# Designing a minibinder against a gamma-glutamylcyclotransferase family protein

The target is a gamma-glutamylcyclotransferase family protein from Verrucomicrobiales.

Target sequence: MMSDLLFVYGALRKGASNNWRMEGACCLGSAEVLGILVKIDWYPGLVLKGDTRVKGEVYEVGADLLKKLDKFEGIGSQDEVEAEYHRIRIDVSLREEPTKAWVYEWLKGIEDYEVVHSGDWLSAMESDA

Starting binder: QSEEELREQILELLRELLEGMVDDFKDVRILSITEKKGRYFVLIDNSAKSRTIRELVILKLGRPGRPASYKFFQVRYDEKKGKYVPVDAR

The predicted pose of the binder on its target:
């Protein structure tokens, strides 16, 4: 029935620098996951450990868009040992109900990166900008 | 490694990454390359696109010819800050 749902927490969020890439996809609403959000540079990383409420949205995405987003996230590098993200399906809280959605999870260490303690990438970018 | 060799290596990577995404790769030029914390910030001009909006590729090189990660941003020069910033950050 549904094709694919994608939880976005960084550059693809409404108001972020690459939200235009989501044009044509249906935003289903605000959502949250528990994790640790870190600032890599102009974009964040999310690890799914920890207890920060990481803010984002869920989009309904078709297969063609998901392919394009994978390229944008660097997943098509073809060197999995070197990959910095993978795409994994998890439970997210959407309108107070658990919903399965894809997320781009950071695979590397986070010790050298600033933690976004608020869990809100948009607020973090406003402070630095 | 010389700046010329690095530029050529990055151009080869961009040709592969942009295959099917640009009308003609000959219109793609590297305007600058800056390194920060092991990542290259590559400012690109595509003459077939708007002249007020550029693209920035932030990439980390992996094996030769295969970056470990990369991200593309549309950017615009911010006169007040004296640097390029991502567009639509609002």
């Amino acid at each position: 029935m549904m094709s694919d749902l994608l939880f976005v927490y960084g550059a693809l969020r409404k108001g972020a620098s690459n939200n235009w890439r989501m044009e044509g996809a249906c935003c289903l609403g605000s959502a949250e996951v528990l994790g640790i959000l870190v600032k890599i540079d102009w974009y964040p990383g999310l690890v799914l450990k920890g207890d920060t409420r990481v803010k984002g949205e869920v989009y309904e995405v078709g297969a063609d868009l998901l392919k394009k987003l994978d390229k944008f996230e660097g997943i098509g590098s073809q060197d999995e040992v070197e990959a910095e993200y993978h795409r994994i399906r998890i439970d997210v809280s959407l309108r107070e109900e658990p919903t399965k959605a894809w997320v781009y999870e950071w695979l590397k260490g986070i010790e050298d990166y600033e933690v976004v303690h608020s869990g809100d990438w948009l607020s973090a970018m406003e402070s630095d900008a | 490694q010389s700046e010329e060799e690095l530029r050529e290596q990055i151009l080869e990577l961009l040709r592969e990454l942009l295959e099917g995404m640009v009308d003609d790769f000959k219109d793609v030029r590297i305007l600058s390359i800056t390194e920060k914390k092991g990542r290259y910030f590559v400012l690109i001009d595509n003459s077939a696109k708007s002249r007020t909006i550029r693209e920035l590729v932030i990439l980390k090189l992996g094996r030769p010819g295969r970056p470990a990660s990369y991200k593309f941003f549309q950017v615009r020069y911010d006169e007040k800050k004296g640097k390029y910033v991502p567009v639509d950050a609002r």

All structures and binding outcomes here are computed predictions, not measurements.

## The binder's fourth strand and its neighbors

Q: Binder S69 hydrogen-bonds to target E84, while binder K71 lies against target Y43 and Y85 and forms a salt bridge with E73. If S69Y and K71I are made, does predicted binding suffer?

A: Yes, it suffers, so the starting sequence remains the working design. The mutant cannot be placed reliably on the target. Losing polar partners for the glutamates may be responsible.

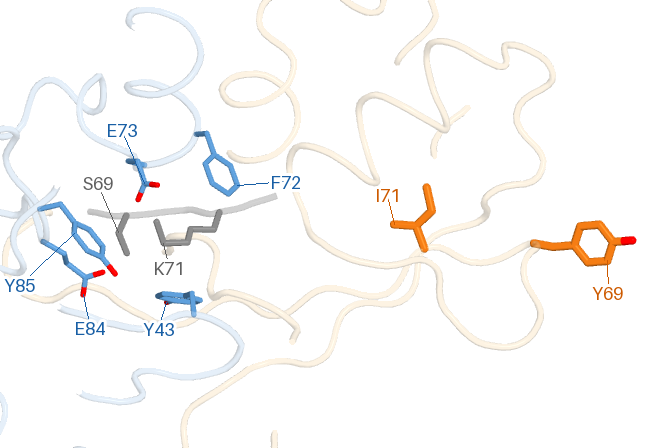
Binder K71I and S69Y, overlaid on the earlier pose near target Y43, E73 and E84, with old side chains gray, new ones orange and target residues blue. These views use one predicted model apiece and draw its polar contacts as dashes; some don't hold up in repeat predictions, and the text doesn't count them.

Q: Binder P67 grazes target S77, and binder Q74 rests on target W20. Do P67V and Q74R weaken predicted binding?

A: No, they strengthen it greatly, and both enter the working design. R74 stays on target W20, V67 makes backbone hydrogen bonds with target Q78 and D79, and binder R63 and R66 gain bonds to that loop. Valine has the backbone NH that proline lacks, which may help, though neither mutation is tested alone.

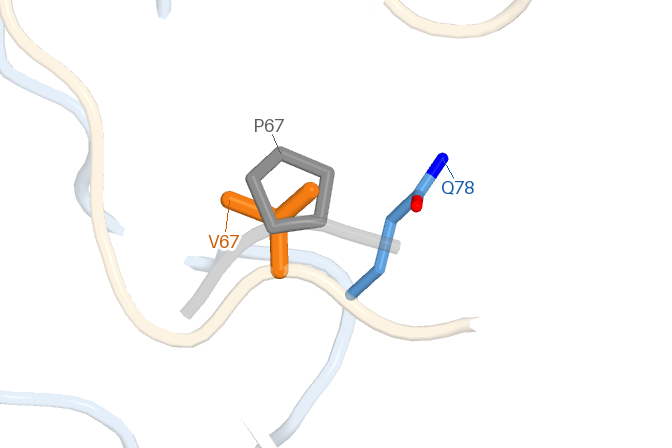
Binder P67V beside target Q78.

Q: Binder R63 forms a salt bridge with target D79, binder R66 bonds to target Q78's backbone, and binder A89 brushes target W20. Could R63M, R66E and A89K boost affinity?

A: No, predicted binding falls sharply, and the mutant is dropped. No dependable pose emerges, plausibly because this acidic target loop prefers positive partners.

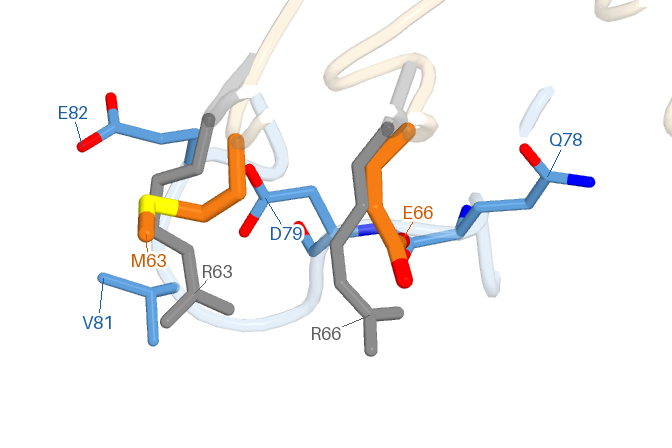
Binder R63M and R66E, overlaid on the earlier pose near target Q78, D79, V81 and E82.

Q: Binder I58 and F73 both contact target W42 and Y43, and binder S69 bonds to target E84. With I58T, S69M and F73E, would binding suffer?

A: Yes, it is predicted to suffer badly, and the working design stands. The mutant's placement is uncertain. Putting polar and charged groups against aromatic rings probably contributes.

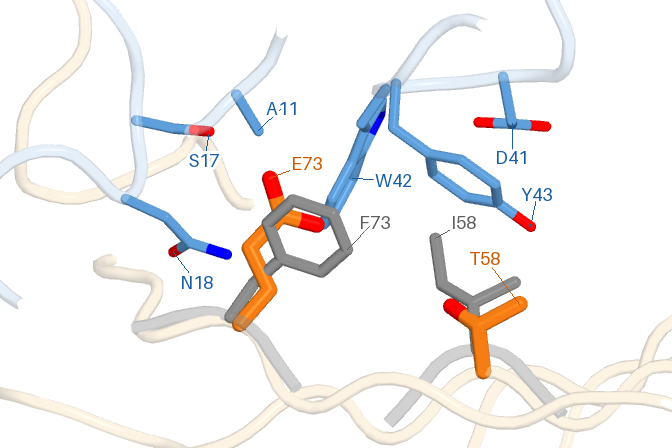
Binder F73E and I58T, overlaid on the earlier pose near target N18, W42 and Y43.

## Around target W20 and K71

Q: Binder D24 has no stable target contact, binder F72 bonds through its backbone to target N18, and binder D88 touches target S17 and W20. Do D24R, F72Y and D88M weaken predicted binding?

A: Yes, greatly, so none is kept. Y72 retains its bond and meets target W20, while M88 moves to target M125. The binder shifts, separating its I58 from target W42 and breaking its R63 backbone bond to target D79. These losses may outweigh the gains.

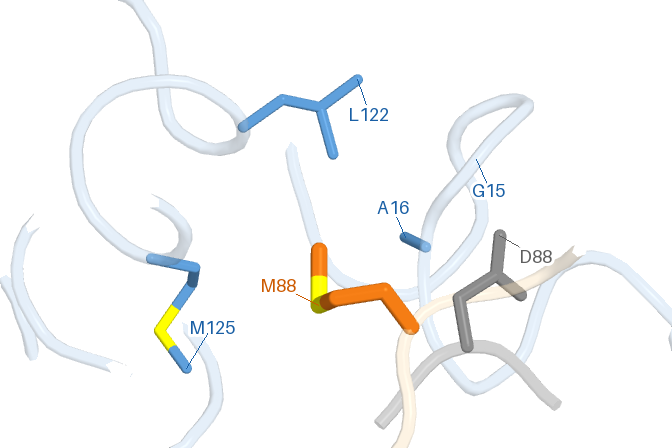
Binder D88M near target G15, A16 and M125, with the old binder overlaid on the new pose.

Q: In the binder's first helix, M21 lies against target K71 and F72, while binder R74 rests on target W20. Could M21Q and R74Y boost affinity?

A: No, they reduce predicted binding and are discarded. Q21 hydrogen-bonds to target R21, and Y74 stays on W20. The cost may come from losing methionine's packing, or the hydrogen bonds from binder R63 and R66 to the acidic loop.

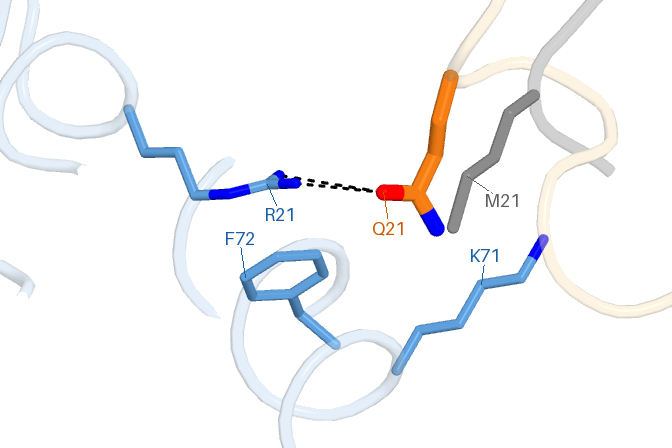
Binder M21Q near target R21, K71 and F72, with the old binder overlaid on the new pose.

Q: Binder G20, in the same helix, bonds through its backbone to target K71. If G20A is made, does binding suffer?

A: No, it is predicted to hold about steady, and the working design keeps glycine. Alanine makes the same bond, which needs no side chain.

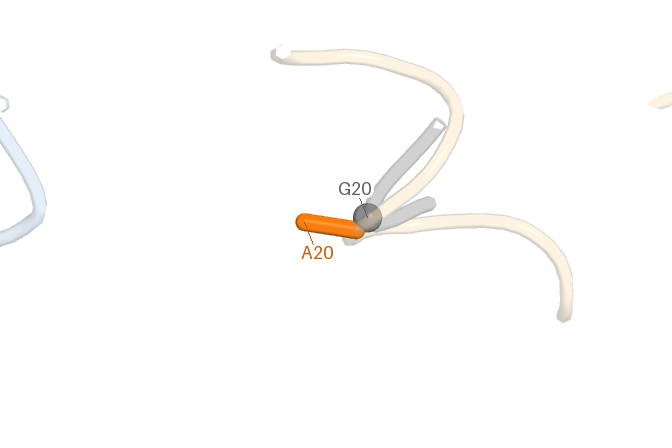
Binder G20A, with no target residue near enough to draw.

Q: On the binder's third strand, L56 touches target W42, while binder K71 contacts target Y43 and pairs with E73. Do L56E and K71Y weaken predicted binding?

A: Yes, severely, and both are set aside. The model finds no convincing pose. A charge beside tryptophan and a lost salt bridge are both plausible causes.

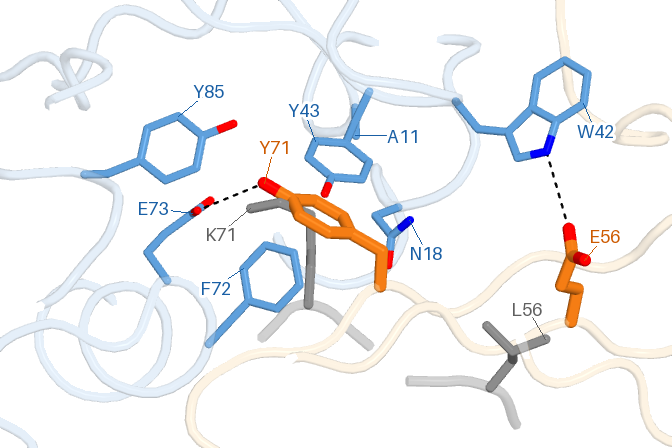
Binder K71Y and L56E near target W42, Y43 and E73.

## Binder loops and the target's acidic loop

Q: Binder P64 sits in a loop without lasting target contact. Could P64N boost affinity?

A: No, predicted binding drops steeply, so proline stays. N64 hydrogen-bonds to target D79, but binder R63 loses its backbone bond, packing and salt bridge there. Proline's rigidity may hold R63 in place.

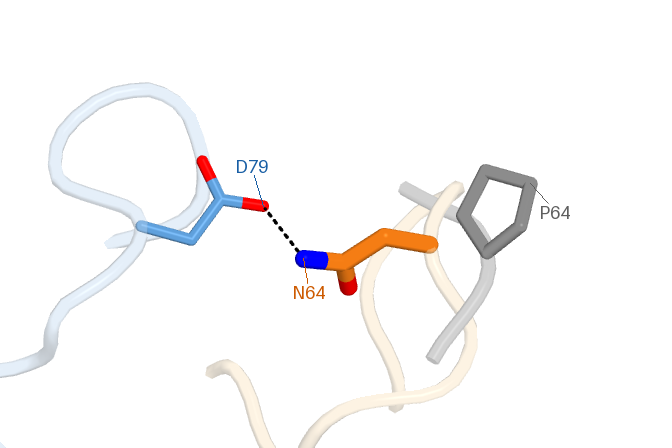
Binder P64N beside target D79.

Q: Binder K49, another loop residue, also lacks a consistent target partner. With K49P, would binding suffer?

A: No, predicted binding actually improves, and K49P joins the working design. P49 makes no stable contact either. Binder I58 gains target D41 and binder Y70 bonds to target S77, while some other contacts lapse. Proline may stiffen the loop, but the contacts offer no clear explanation.

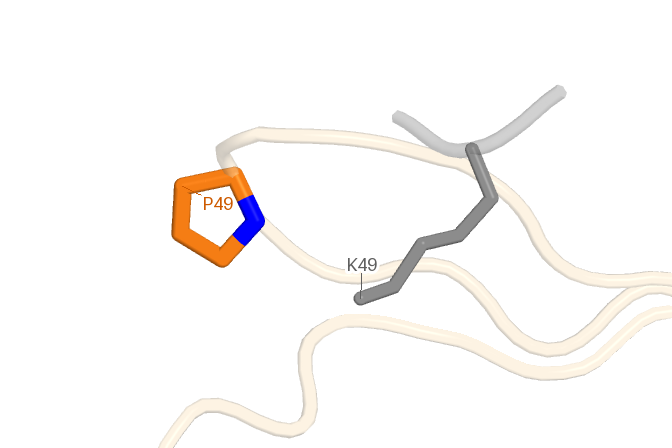
Binder K49P, with the old binder overlaid on the new pose and no target residue near enough to draw.

Q: Binder G62, on the third strand, only skims target D79 and E82. Does G62R weaken predicted binding?

A: Yes, by a wide margin, so glycine remains. R62 forms salt bridges with both acids, yet binder R63 loses its backbone bond and packing with target D79. The new arginine may displace its neighbor, or the backbone may need glycine's flexibility.

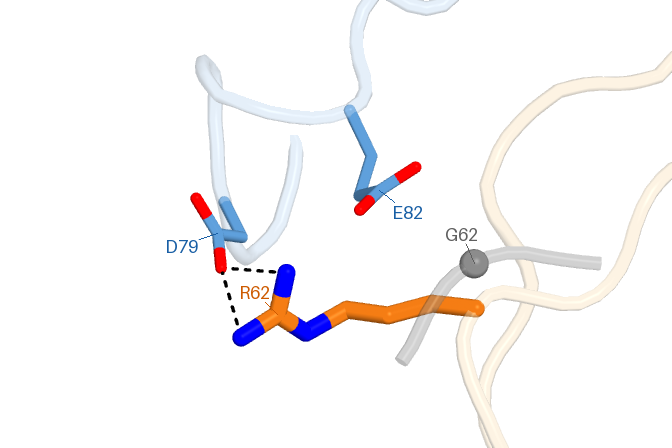
Binder G62R beside target D79 and E82.

## The binder's aromatic residues

Q: Binder F72 bonds to target N18, binder F73 lies against target N18, W42 and Y43, and binder P86 touches target S17 and W42. Could F72Y, F73L and P86I boost affinity?

A: No, modelled binding is far weaker, and the mutant is rejected. It has no trustworthy pose. Leucine may fit the target's rings poorly, though the other mutations could share the blame.

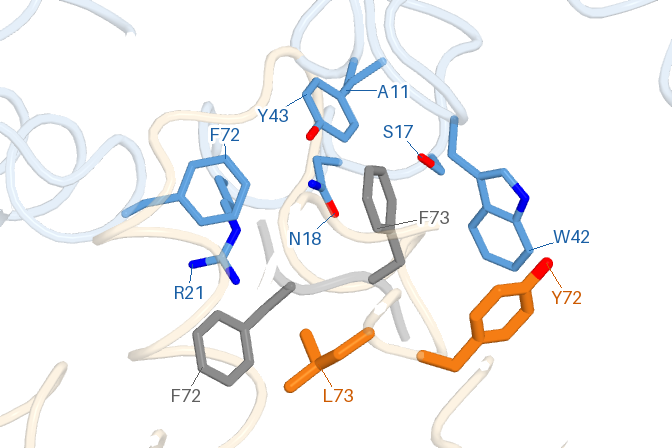
Binder F73L and F72Y, overlaid on the earlier pose near target N18, W42 and Y43.

Q: If those same binder phenylalanines, beside target N18, W42 and Y43, instead undergo F72L and F73H, does predicted binding suffer?

A: Yes, heavily, and neither is retained. Placement is again unreliable. Histidine is aromatic but perhaps too small and polar, although F72L could also account for the loss.

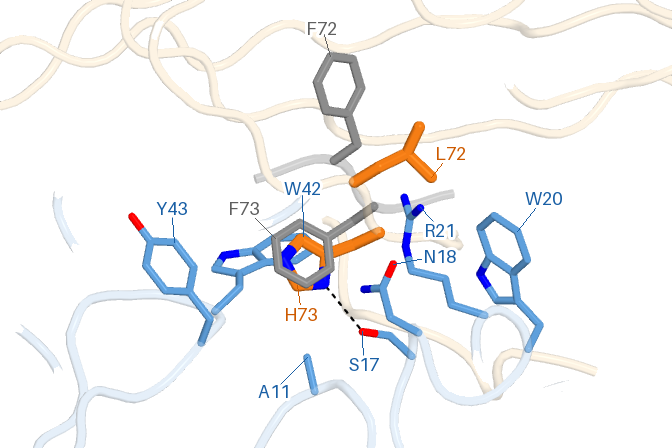
Binder F73H and F72L near target N18, W20, W42 and Y43.

Q: Binder L13 in the first helix and S47 in the second strand lack stable target contacts, and binder loop residue V87 grazes target S17. Do L13I, S47I and V87F weaken predicted binding?

A: No, they strengthen it, and all enter the working design. F87 bonds backbone to backbone with target S17. The pose changes, bringing binder M21, V22 and D23 against target K71, W20 and K68, respectively, while binder G20, K36 and R39 lose polar contacts. The new seating may explain the gain, but no single mutation can be credited.

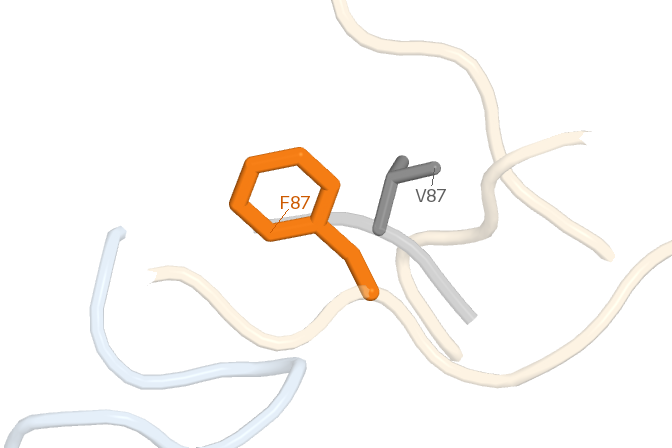
Binder V87F, with no target residue near enough to draw.

Q: Binder F72 now touches target F72 as well as bonding to N18. Could F72L alone boost affinity?

A: No, it greatly reduces predicted binding and is dropped. L72's backbone bonds to target N18 and R21, but the ring contact disappears, and the binder moves, losing the new packing of its M21, V22 and D23. The phenyl ring probably supports that seating.

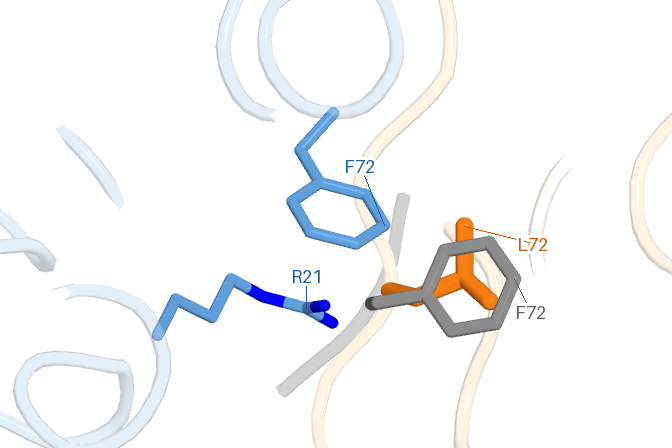
Binder F72L beside target R21 and F72.

Q: Binder Y70 nestles against target K71, G74, S77 and V81, hydrogen-bonding to S77 and the K71 backbone. If Y70N is made, does binding suffer?

A: Yes, predicted binding suffers, so tyrosine stays. N70 keeps the bond to target K71 and adds a backbone bond with G74, but the packing and S77 bond vanish as the pose moves. Asparagine seems too small to fill this site.

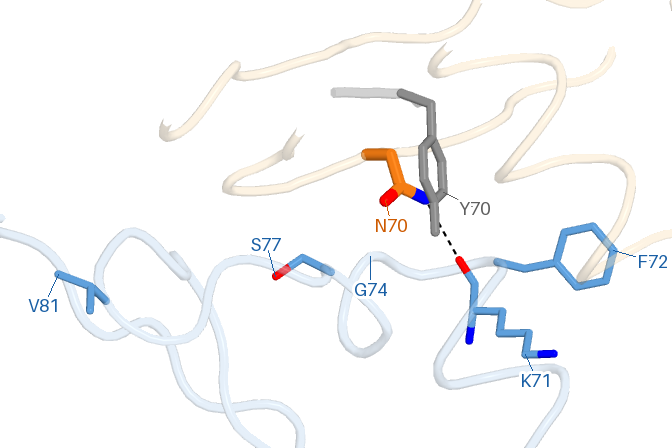
Binder Y70N near target K71, G74, S77 and V81.

## The whole interface

The best design carries L13I, S47I, K49P, P67V, Q74R and V87F. Its interface is confidently modelled, and its predicted binding is far better than at the start.

Final binder: QSEEELREQILEILRELLEGMVDDFKDVRILSITEKKGRYFVLIDNIAPSRTIRELVILKLGRPGRVASYKFFRVRYDEKKGKYVPFDAR

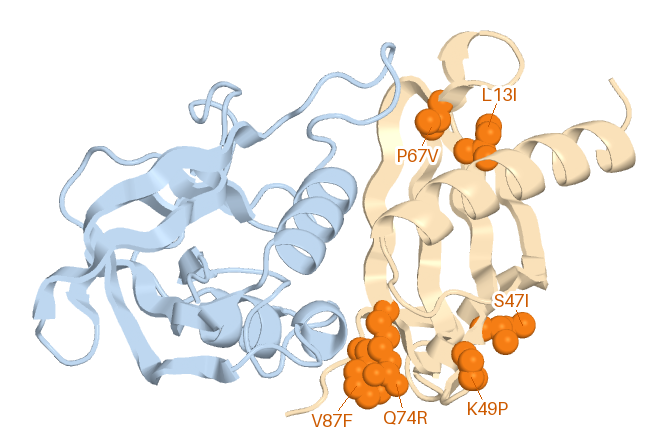
The final complex, with the target pale blue, the binder pale orange and side chains changed from the start as orange spheres.

The predictions favor an interface built around the binder's fourth strand. Single mutations support tyrosine at 70, reaching target S77, and phenylalanine at 72, against target F72. Combined mutations suggest, less directly, keeping hydrophobic binder L56 and F73 on the target's W42 and Y43 patch, lysine at binder 71 near target glutamates, and methionine at binder 21 against target K71 and F72.

At the target's acidic loop, they favor backbone hydrogen bonding from binder V67 and arginines at binder 63 and 66, which end up paired with target E80 and D79. Binder G62 and P64 appear to support this arrangement. The predictions disfavor acids against the aromatic patch, smaller replacements for the fourth strand's rings, and new side-chain contacts that cost binder R63 its hold on the loop.